# A minibinder for Neck protein, reviewed one replacement at a time

The starting design was a 73-residue minibinder that lay against Neck protein with one strand and a group of helices. All structures and outcomes here were predicted computationally, and none has been tested in the laboratory.

Target sequence: MGAVVANPRTFISGIERYEDRLETLFRNKVRRLVSEGMRRLIAKTPVHTGQAVANYVATGGAPYGGPVKAGGDPQKGTNEMPLGPERNRGGAAAEAKATIASVDFSDPYKEFYITNRAPHIGALESGSLPKAPYTPRSPAGMFAITVQELMALLSSGSI

Starting design: MVYKGMPSLRISPRAIIFFLARVRAEEEDEDEDEDEEEVAAAAKSEKGIRFVLRLLLSGESLSSIAAYLRSRQ

A model of the two together, with the target as the first chain:
Amino acid sequence: MGAVVANPRTFISGIERYEDRLETLFRNKVRRLVSEGMRRLIAKTPVHTGQAVANYVATGGAPYGGPVKAGGDPQKGTNEMPLGPERNRGGAAAEAKATIASVDFSDPYKEFYITNRAPHIGALESGSLPKAPYTPRSPAGMFAITVQELMALLSSGSI
Amino acid sequence: MVYKGMPSLRISPRAIIFFLARVRAEEEDEDEDEDEEEVAAAAKSEKGIRFVLRLLLSGESLSSIAAYLRSRQ
């Protein structure tokens, strides 16, 4: 056997040459996970007053701890009152996408969160809400199911 | 990932590393425990996490990453 051993500096230099690409790849993967998670959460959240669907916020570093947007126009005050565009699913998706655009993904190695501080979010997750006549469009567990779906995407390489 | 008192979906790079490594270990041959231990040891520092994750995302197998780490010895 020859005395030649693979040059560790040559191998390290090869990896260093790809570092920017790999960091960009990971950053994009993290951004896509946040974006896809947001989309799936909104799609699974029942819309009644629109408060729950309107309050998904993406953050980096720590869960969102700020104020909660109210449901519907306070002057209309009923759970059955139709909501304006920003409290329906489409408008909520647009606002949530904007919160993702404000997240700093330059350091993709920190923790990222999608948080919903709506007062009844736990009841929606557990399935104790909504009550008749408002029938949910998806099974209970919008967070739990979304986690399972994101892990399947990671496992299959789709994301 | 629903958090007590304040439901959140958490996306954690460390959890992504461990999940991807676990998936690769299941796809690869025997002696994966030794390779997992080597990668886990290297991933204890922040710089090690970045390095290991970049290799996993590039498509490197768990065994290849472990072999490289051993060769740095």

The binder's second strand paired with a target strand through backbone hydrogen bonds, Leu9 with target Ile114 and Ile11 with target Phe112. Their side chains met nonpolar patches on the target's helices. From the binder's first helix, Ile16 touched target Phe26, and Phe19 lay against target Met151, Leu154 and Ser155. Its third helix covered target Phe26 and Tyr109 and formed salt bridges to acidic residues nearby.

Every replacement below is in the binder, and each candidate was compared with the incumbent, the best design up to that point.

## Pro7Ser/Ser8Glu

Pro7, in the loop before the second strand, touched target Ile121 and made a backbone hydrogen bond to target Asn116. Ser8 hydrogen-bonded to target Thr115. With serine and glutamate in their places, the candidate scored level with the incumbent and was set aside.

Ser7 kept the backbone bond but lost Ile121, while Glu8 traded its hydrogen bond for contact with target Pro63, Tyr113 and Thr115. Gains and losses may have cancelled.

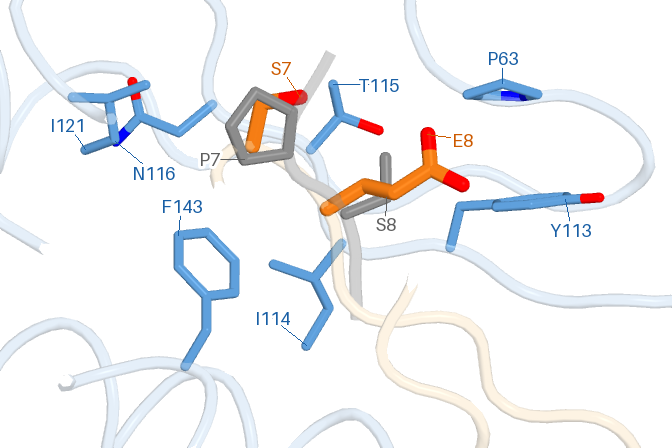
Pro7Ser/Ser8Glu near target Tyr113, Thr115, Asn116 and Ile121, with old side chains in gray, new ones in orange and target residues in blue. These views use one predicted model apiece and draw its polar contacts as dashes; the discussion ignores those that don't recur across predictions.

## Leu55Phe

Leu55, on the third helix, only grazed target Ile15. Phenylalanine made no appreciable difference to the prediction, so leucine stayed.

The ring found no lasting partner on the target, which suggests that this position lay too far out for extra bulk to help.

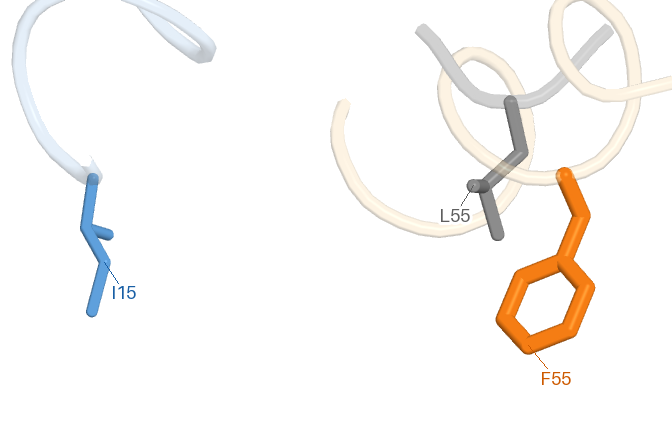
Leu55Phe shown with target Ile15.

## Leu55Met

Methionine was next tried in place of the same leucine and its faint contact with target Ile15. The candidate came out neither ahead nor behind and was not kept.

Despite its flexibility, Met55 also failed to settle against the target.

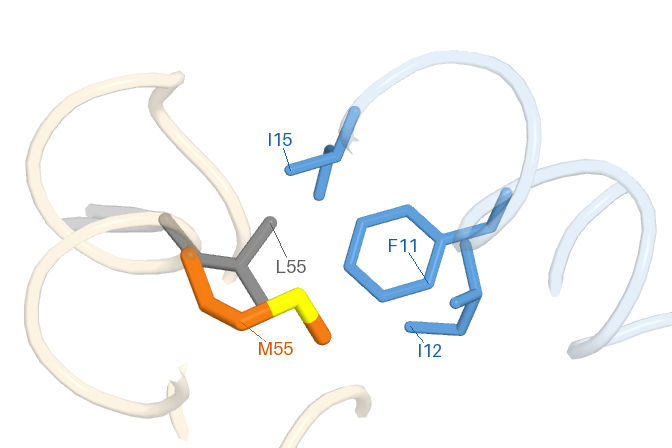
Leu55Met shown with target Phe11, Ile12 and Ile15.

## Leu53Val

Leu53, on the third helix, rested against the rings of target Phe26 and Tyr109. Shortening it to valine gave a better predicted binder, which became the incumbent.

Val53 kept both aromatic partners. Elsewhere, binder Val23 reached target Ser155 and binder Leu57 reached target Leu25, although binder Ser58 slipped off target Leu22. The smaller side chain may have let the helices seat more comfortably.

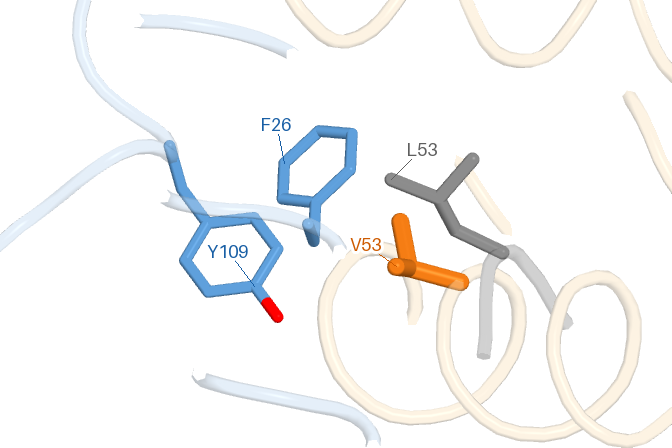
Leu53Val shown with target Phe26 and Tyr109.

## Phe19Thr

Phe19 extended from the binder's first helix to target Met151, Leu154 and Ser155. The threonine candidate scored above the incumbent and was carried forward.

Thr19 retained Leu154 and Ser155 but gave up Met151, so added contact does not explain the gain. Possibly a small side chain with both a methyl and a hydroxyl suited this partly polar spot better than a large ring.

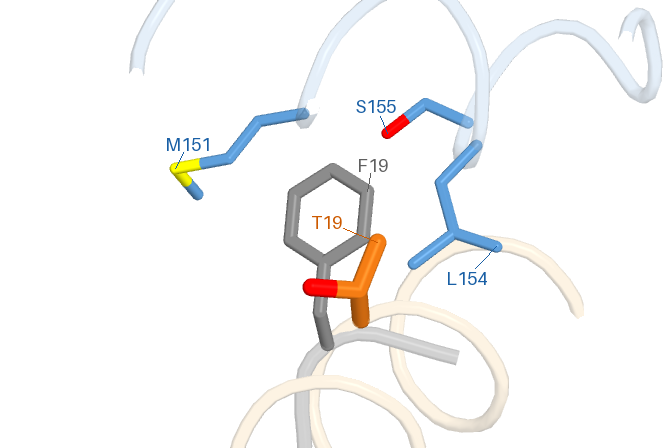
Phe19Thr shown with target Met151, Leu154 and Ser155.

## Ile16Leu

In the incumbent, Ile16 of the first helix sat among target Phe26, Leu33 and Leu154. Its isomer leucine was predicted to destabilize the complex and was dropped.

Leu16 held Phe26 and Leu33 but missed Leu154, and binder Thr19 lost target Ser155. Since the two side chains are the same size, shape probably mattered: moving the branch seems to have loosened the fit against the helix bearing Leu154.

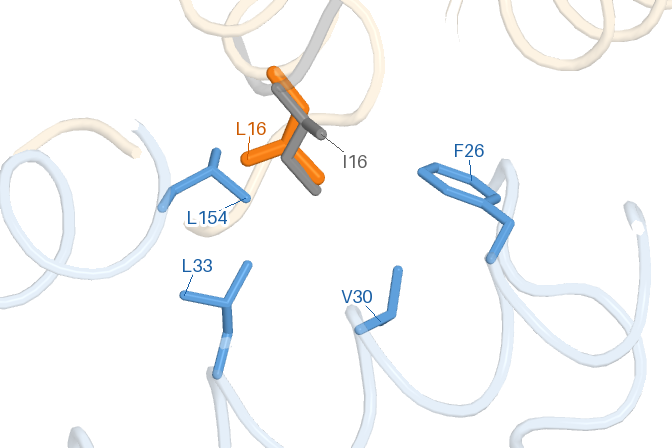
Ile16Leu shown with target Phe26, Val30, Leu33 and Leu154.

## Ile16Met

Another candidate put methionine where Ile16 met target Phe26, Leu33 and Leu154. It tied with the incumbent in the prediction, and isoleucine remained.

Met16 preserved all those contacts and added target Val30. Together with the leucine result, this suggests that spanning the pocket to Leu154 mattered, whereas touching Val30 brought little more.

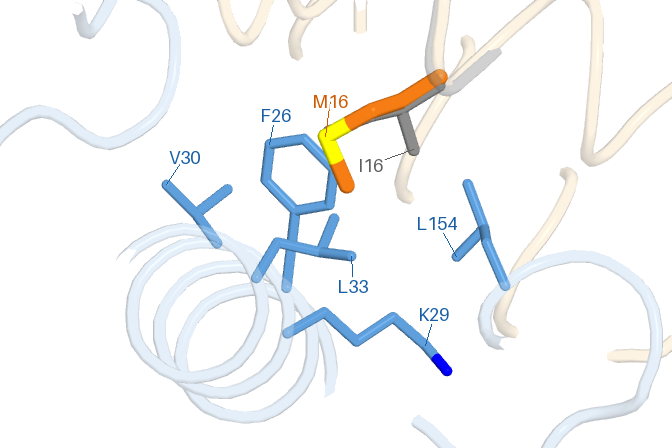
Ile16Met shown with target Phe26, Val30, Leu33 and Leu154.

## Leu20Val

One helical turn further on, Leu20 leaned against target Leu154. Valine here made a poorer predicted binder and was discarded.

Val20 still touched Leu154, and binder Pro13 even gained target Phe26, so the contacts do not account for the loss. Valine's shorter reach or weaker preference for helices might.

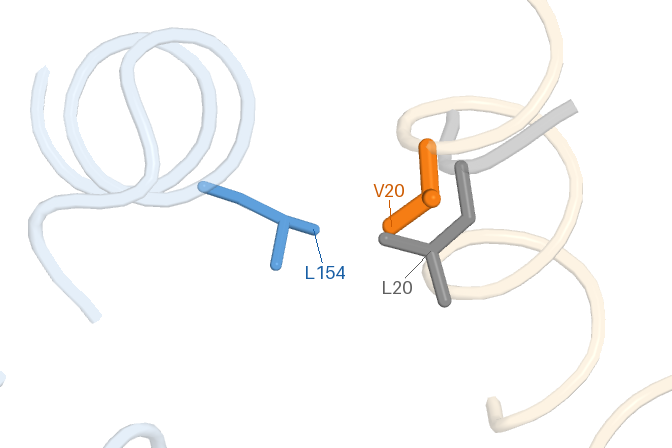
Leu20Val shown with target Leu154.

## Leu55Phe with Val53 and Thr19 in place

By now Leu55 made contact with target Phe11 and Ile15. Phenylalanine, tried in this new setting, left the prediction about where it was, and the incumbent stood.

Phe55 again had no stable target contact. Losing leucine's contacts cost nothing evident, so they probably contributed little.

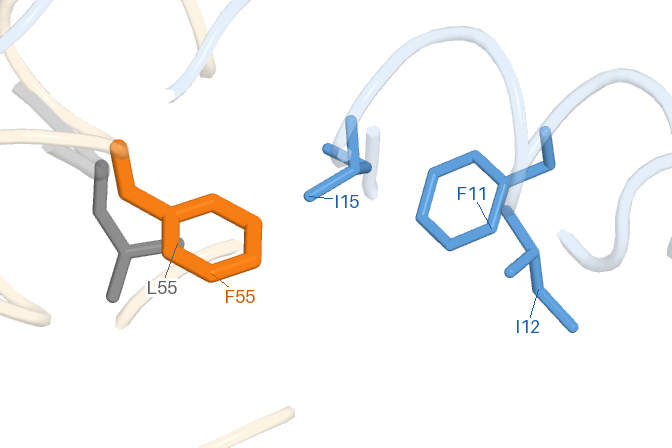
Leu55Phe shown with target Phe11, Ile12 and Ile15.

## Ser8Glu/Arg50Leu

Ser8 was hydrogen-bonded to target Thr115, and Arg50, on the third helix, lay along target Tyr109. Replacing them with glutamate and leucine produced a candidate that scored below the incumbent and went no further.

Glu8 touched target Pro63 and Tyr113 but lost Thr115. Leu50 met target Glu23 and Tyr109, while binder Leu57 lost target Leu25. Because Ser8Glu had earlier been part of a neutral pair, suspicion falls on removing a positive charge near target Glu23 and Asp107, though neither replacement was tested alone.

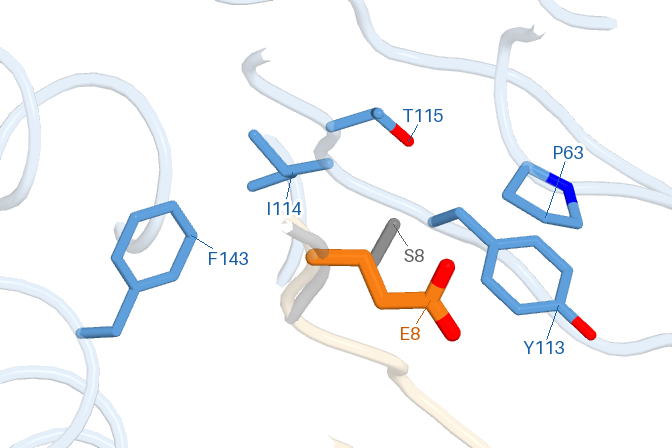
Ser8Glu shown with target Pro63, Tyr113 and Thr115.

## Arg50Lys

Lysine was then tried on its own for Arg50, the neighbor of target Tyr109. The two designs scored about equally, and arginine was retained.

Lys50 lay against Tyr109 as arginine had. Both offer a long aliphatic stem and a positive tip, which may be what this aromatic site with acidic surroundings called for.

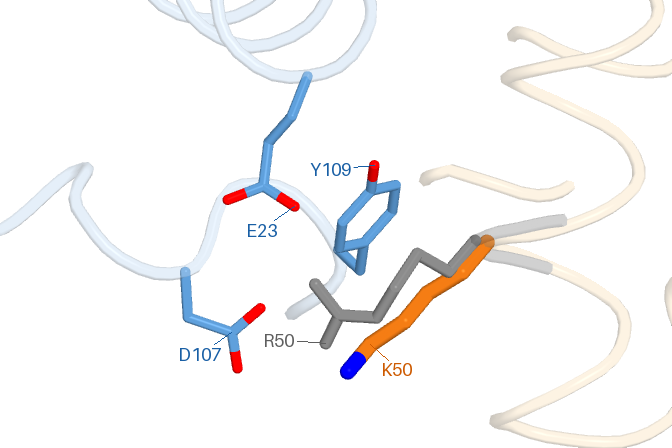
Arg50Lys shown with target Glu23, Asp107 and Tyr109.

## Phe51Leu

Phe51, also on the third helix, touched target Ile12. With leucine there, the candidate came out ahead in the prediction and took over as incumbent.

Leu51 had no persistent contact with the target, leaving the improvement unexplained by the interface contacts. The ring may have been awkward to accommodate, or leucine may have suited the binder's own helix better.

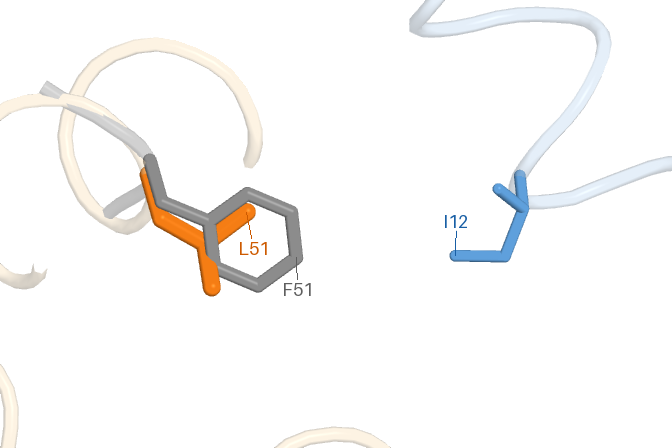
Phe51Leu shown with target Ile12.

## Arg54Tyr

Arg54 reached from the third helix to form salt bridges with target Glu19 and Glu23, and it also touched target Ile15 and Leu22. Tyrosine was predicted to stabilize the complex, and the replacement was adopted.

Tyr54 lay against Ile15, Glu19, Leu22 and Glu23 and hydrogen-bonded to Glu23. The gain came despite losing arginine's salt bridges and another between binder Arg50 and target Asp107. Exposed ion pairs compete with water, so a rigid ring that covers nonpolar surface and still donates a hydrogen bond was plausibly worth more.

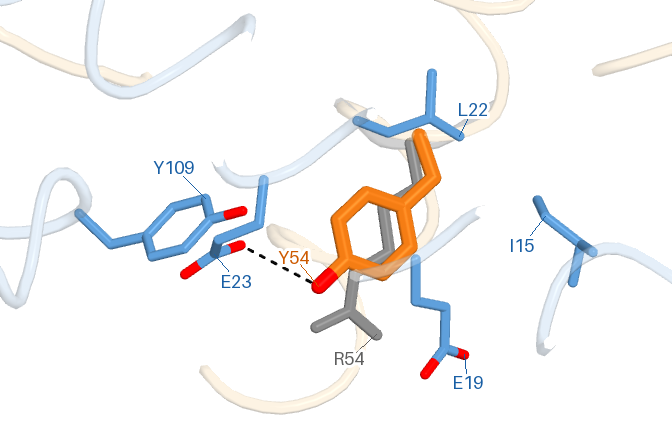
Arg54Tyr shown with target Ile15, Glu19, Leu22 and Glu23.

## Ser8Ala/Ser58Leu

Ser8 still bonded to target Thr115, while Ser58, on the third helix, brushed target Phe11 and Leu22. The candidate with alanine and leucine fell behind in the prediction, and both serines stayed.

Ala8 touched Thr115 without a hydrogen bond, and Leu58 settled against Leu22. Binder Pro7 lost target Phe143, and binder Leu57 lost target Leu25. The missing bond alone is a doubtful explanation, since Pro7Ser/Ser8Glu had also removed it without penalty. Leu58 may have displaced its helix, but the effects cannot be separated.

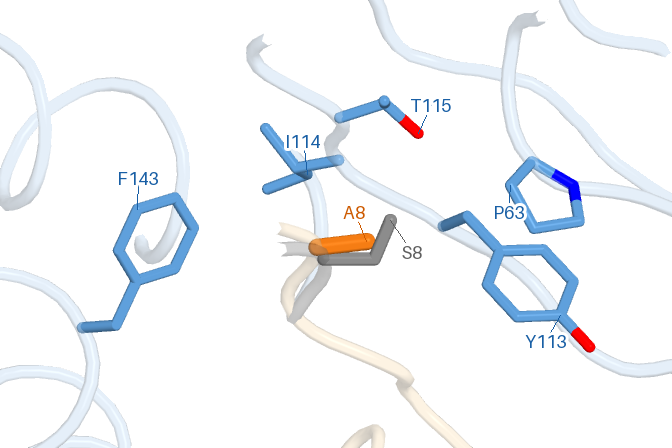
Ser8Ala shown with target Pro63, Tyr113 and Thr115.

## Arg24Lys/Ile49Met

Arg24, on the first helix, had no regular target partner, whereas Ile49, on the third, touched target Tyr109. Lysine and methionine together yielded a better predicted binder, and both were carried forward.

Lys24 stayed clear of the target, and Met49 kept Tyr109. Binder Glu46 now also touched Tyr109, though it came close to the like charge of target Asp107, and binder Pro7 lost target Ile121 and Phe143. A closer fit around Tyr109 is one possible reason, but neither replacement can be credited individually.

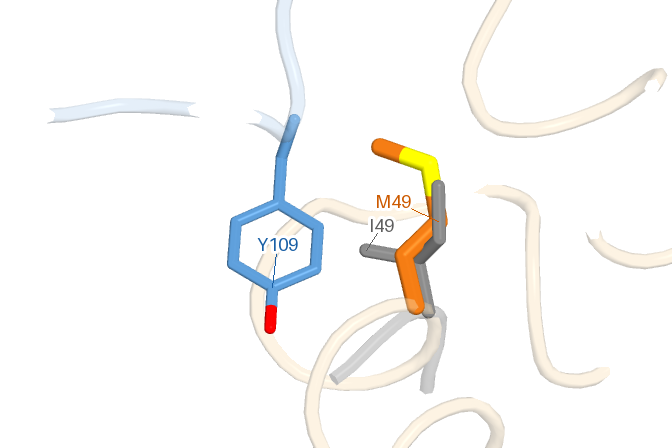
Ile49Met shown with target Tyr109.

## Leu20Glu

At this stage Leu20 only skimmed target Leu154. Glutamate in its place was predicted to destabilize the complex, so the incumbent was unchanged.

Glu20 formed a salt bridge with target Lys29, while binder Glu46 lost target Tyr109. Valine had also fared worse here, so leucine's size and nonpolar shape may have supported the local packing more than its light target contact implied.

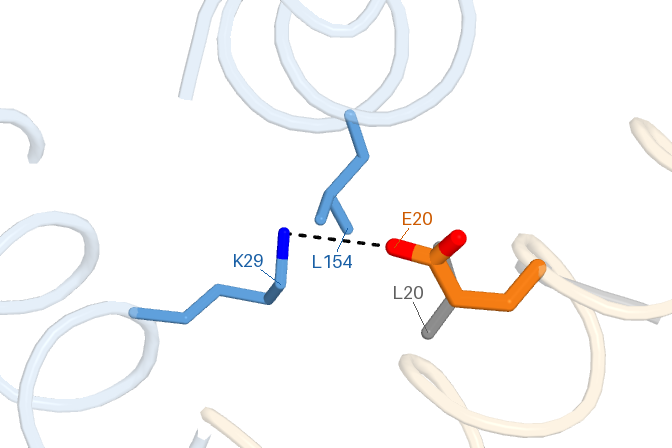
Leu20Glu shown with target Lys29 and Leu154.

## Tyr3Trp

Tyr3, on the binder's first strand, rested against target Glu125 and Phe143. The tryptophan candidate scored much like the incumbent and was not adopted.

Trp3 kept Phe143 but lost Glu125. Either aromatic side chain apparently served to cover the phenylalanine.

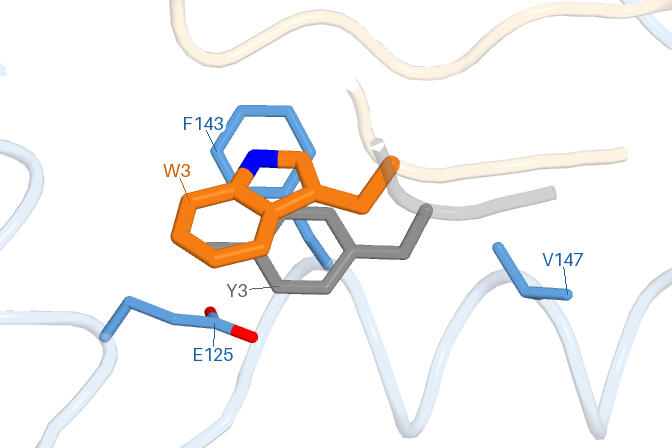
Tyr3Trp shown with target Glu125, Phe143 and Val147.

## The resulting design

The best design combined Phe19Thr, Arg24Lys, Ile49Met, Phe51Leu, Leu53Val and Arg54Tyr. It scored far above the starting design, and its interface was predicted with confidence.

Final sequence: MVYKGMPSLRISPRAIIFTLARVKAEEEDEDEDEDEEEVAAAAKSEKGMRLVVYLLLSGESLSSIAAYLRSRQ

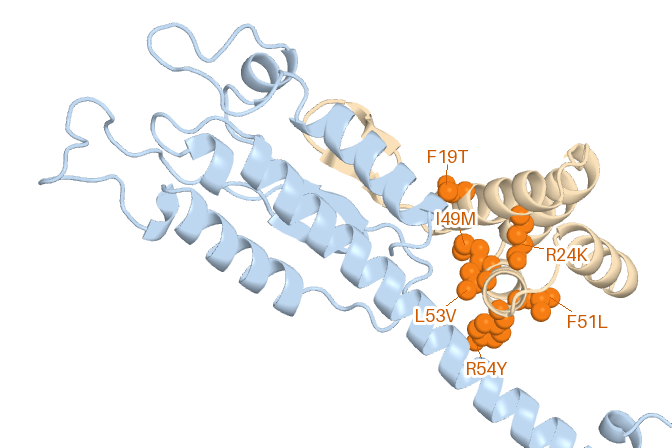
The whole final complex, with the target in pale blue, the binder in pale orange and the side chains that differ from the start as orange spheres.

## What the target wants from a binder

The predicted interface rested on strand pairing with target Phe112 and Ile114. Binder Leu9 met target Phe143, Thr146 and Val147, binder Ile11 met target Leu33 and Val34, and binder Arg10 and Ser12 made polar bonds to target Glu111. These binder residues were never varied, so their importance is inferred from the structures.

On the binder's first helix, the predictions favored a nonpolar residue at 16 that spans target Phe26, Leu33 and Leu154, as isoleucine and methionine did. They also preferred threonine to phenylalanine at 19 and leucine to valine or glutamate at 20.

On the third helix, they favored compact valine at 53 against target Phe26 and Tyr109, and tyrosine at 54 to cover target Leu22 and bond to target Glu23. Arginine and lysine served equally at 50, and leucine was preferred to phenylalanine at 51. Met49 beside target Tyr109 was supported only together with Lys24.

The predictions argued against leucine at 16 and against the pairs Ser8Glu/Arg50Leu and Ser8Ala/Ser58Leu, and larger rings at 3 or 55 brought no gain. Salt bridges alone were a poor guide: the design improved on losing them at 54 and worsened on gaining one at 20. Overall, the predictions favored well-fitted side chains on the target's nonpolar patches over added bulk or charge.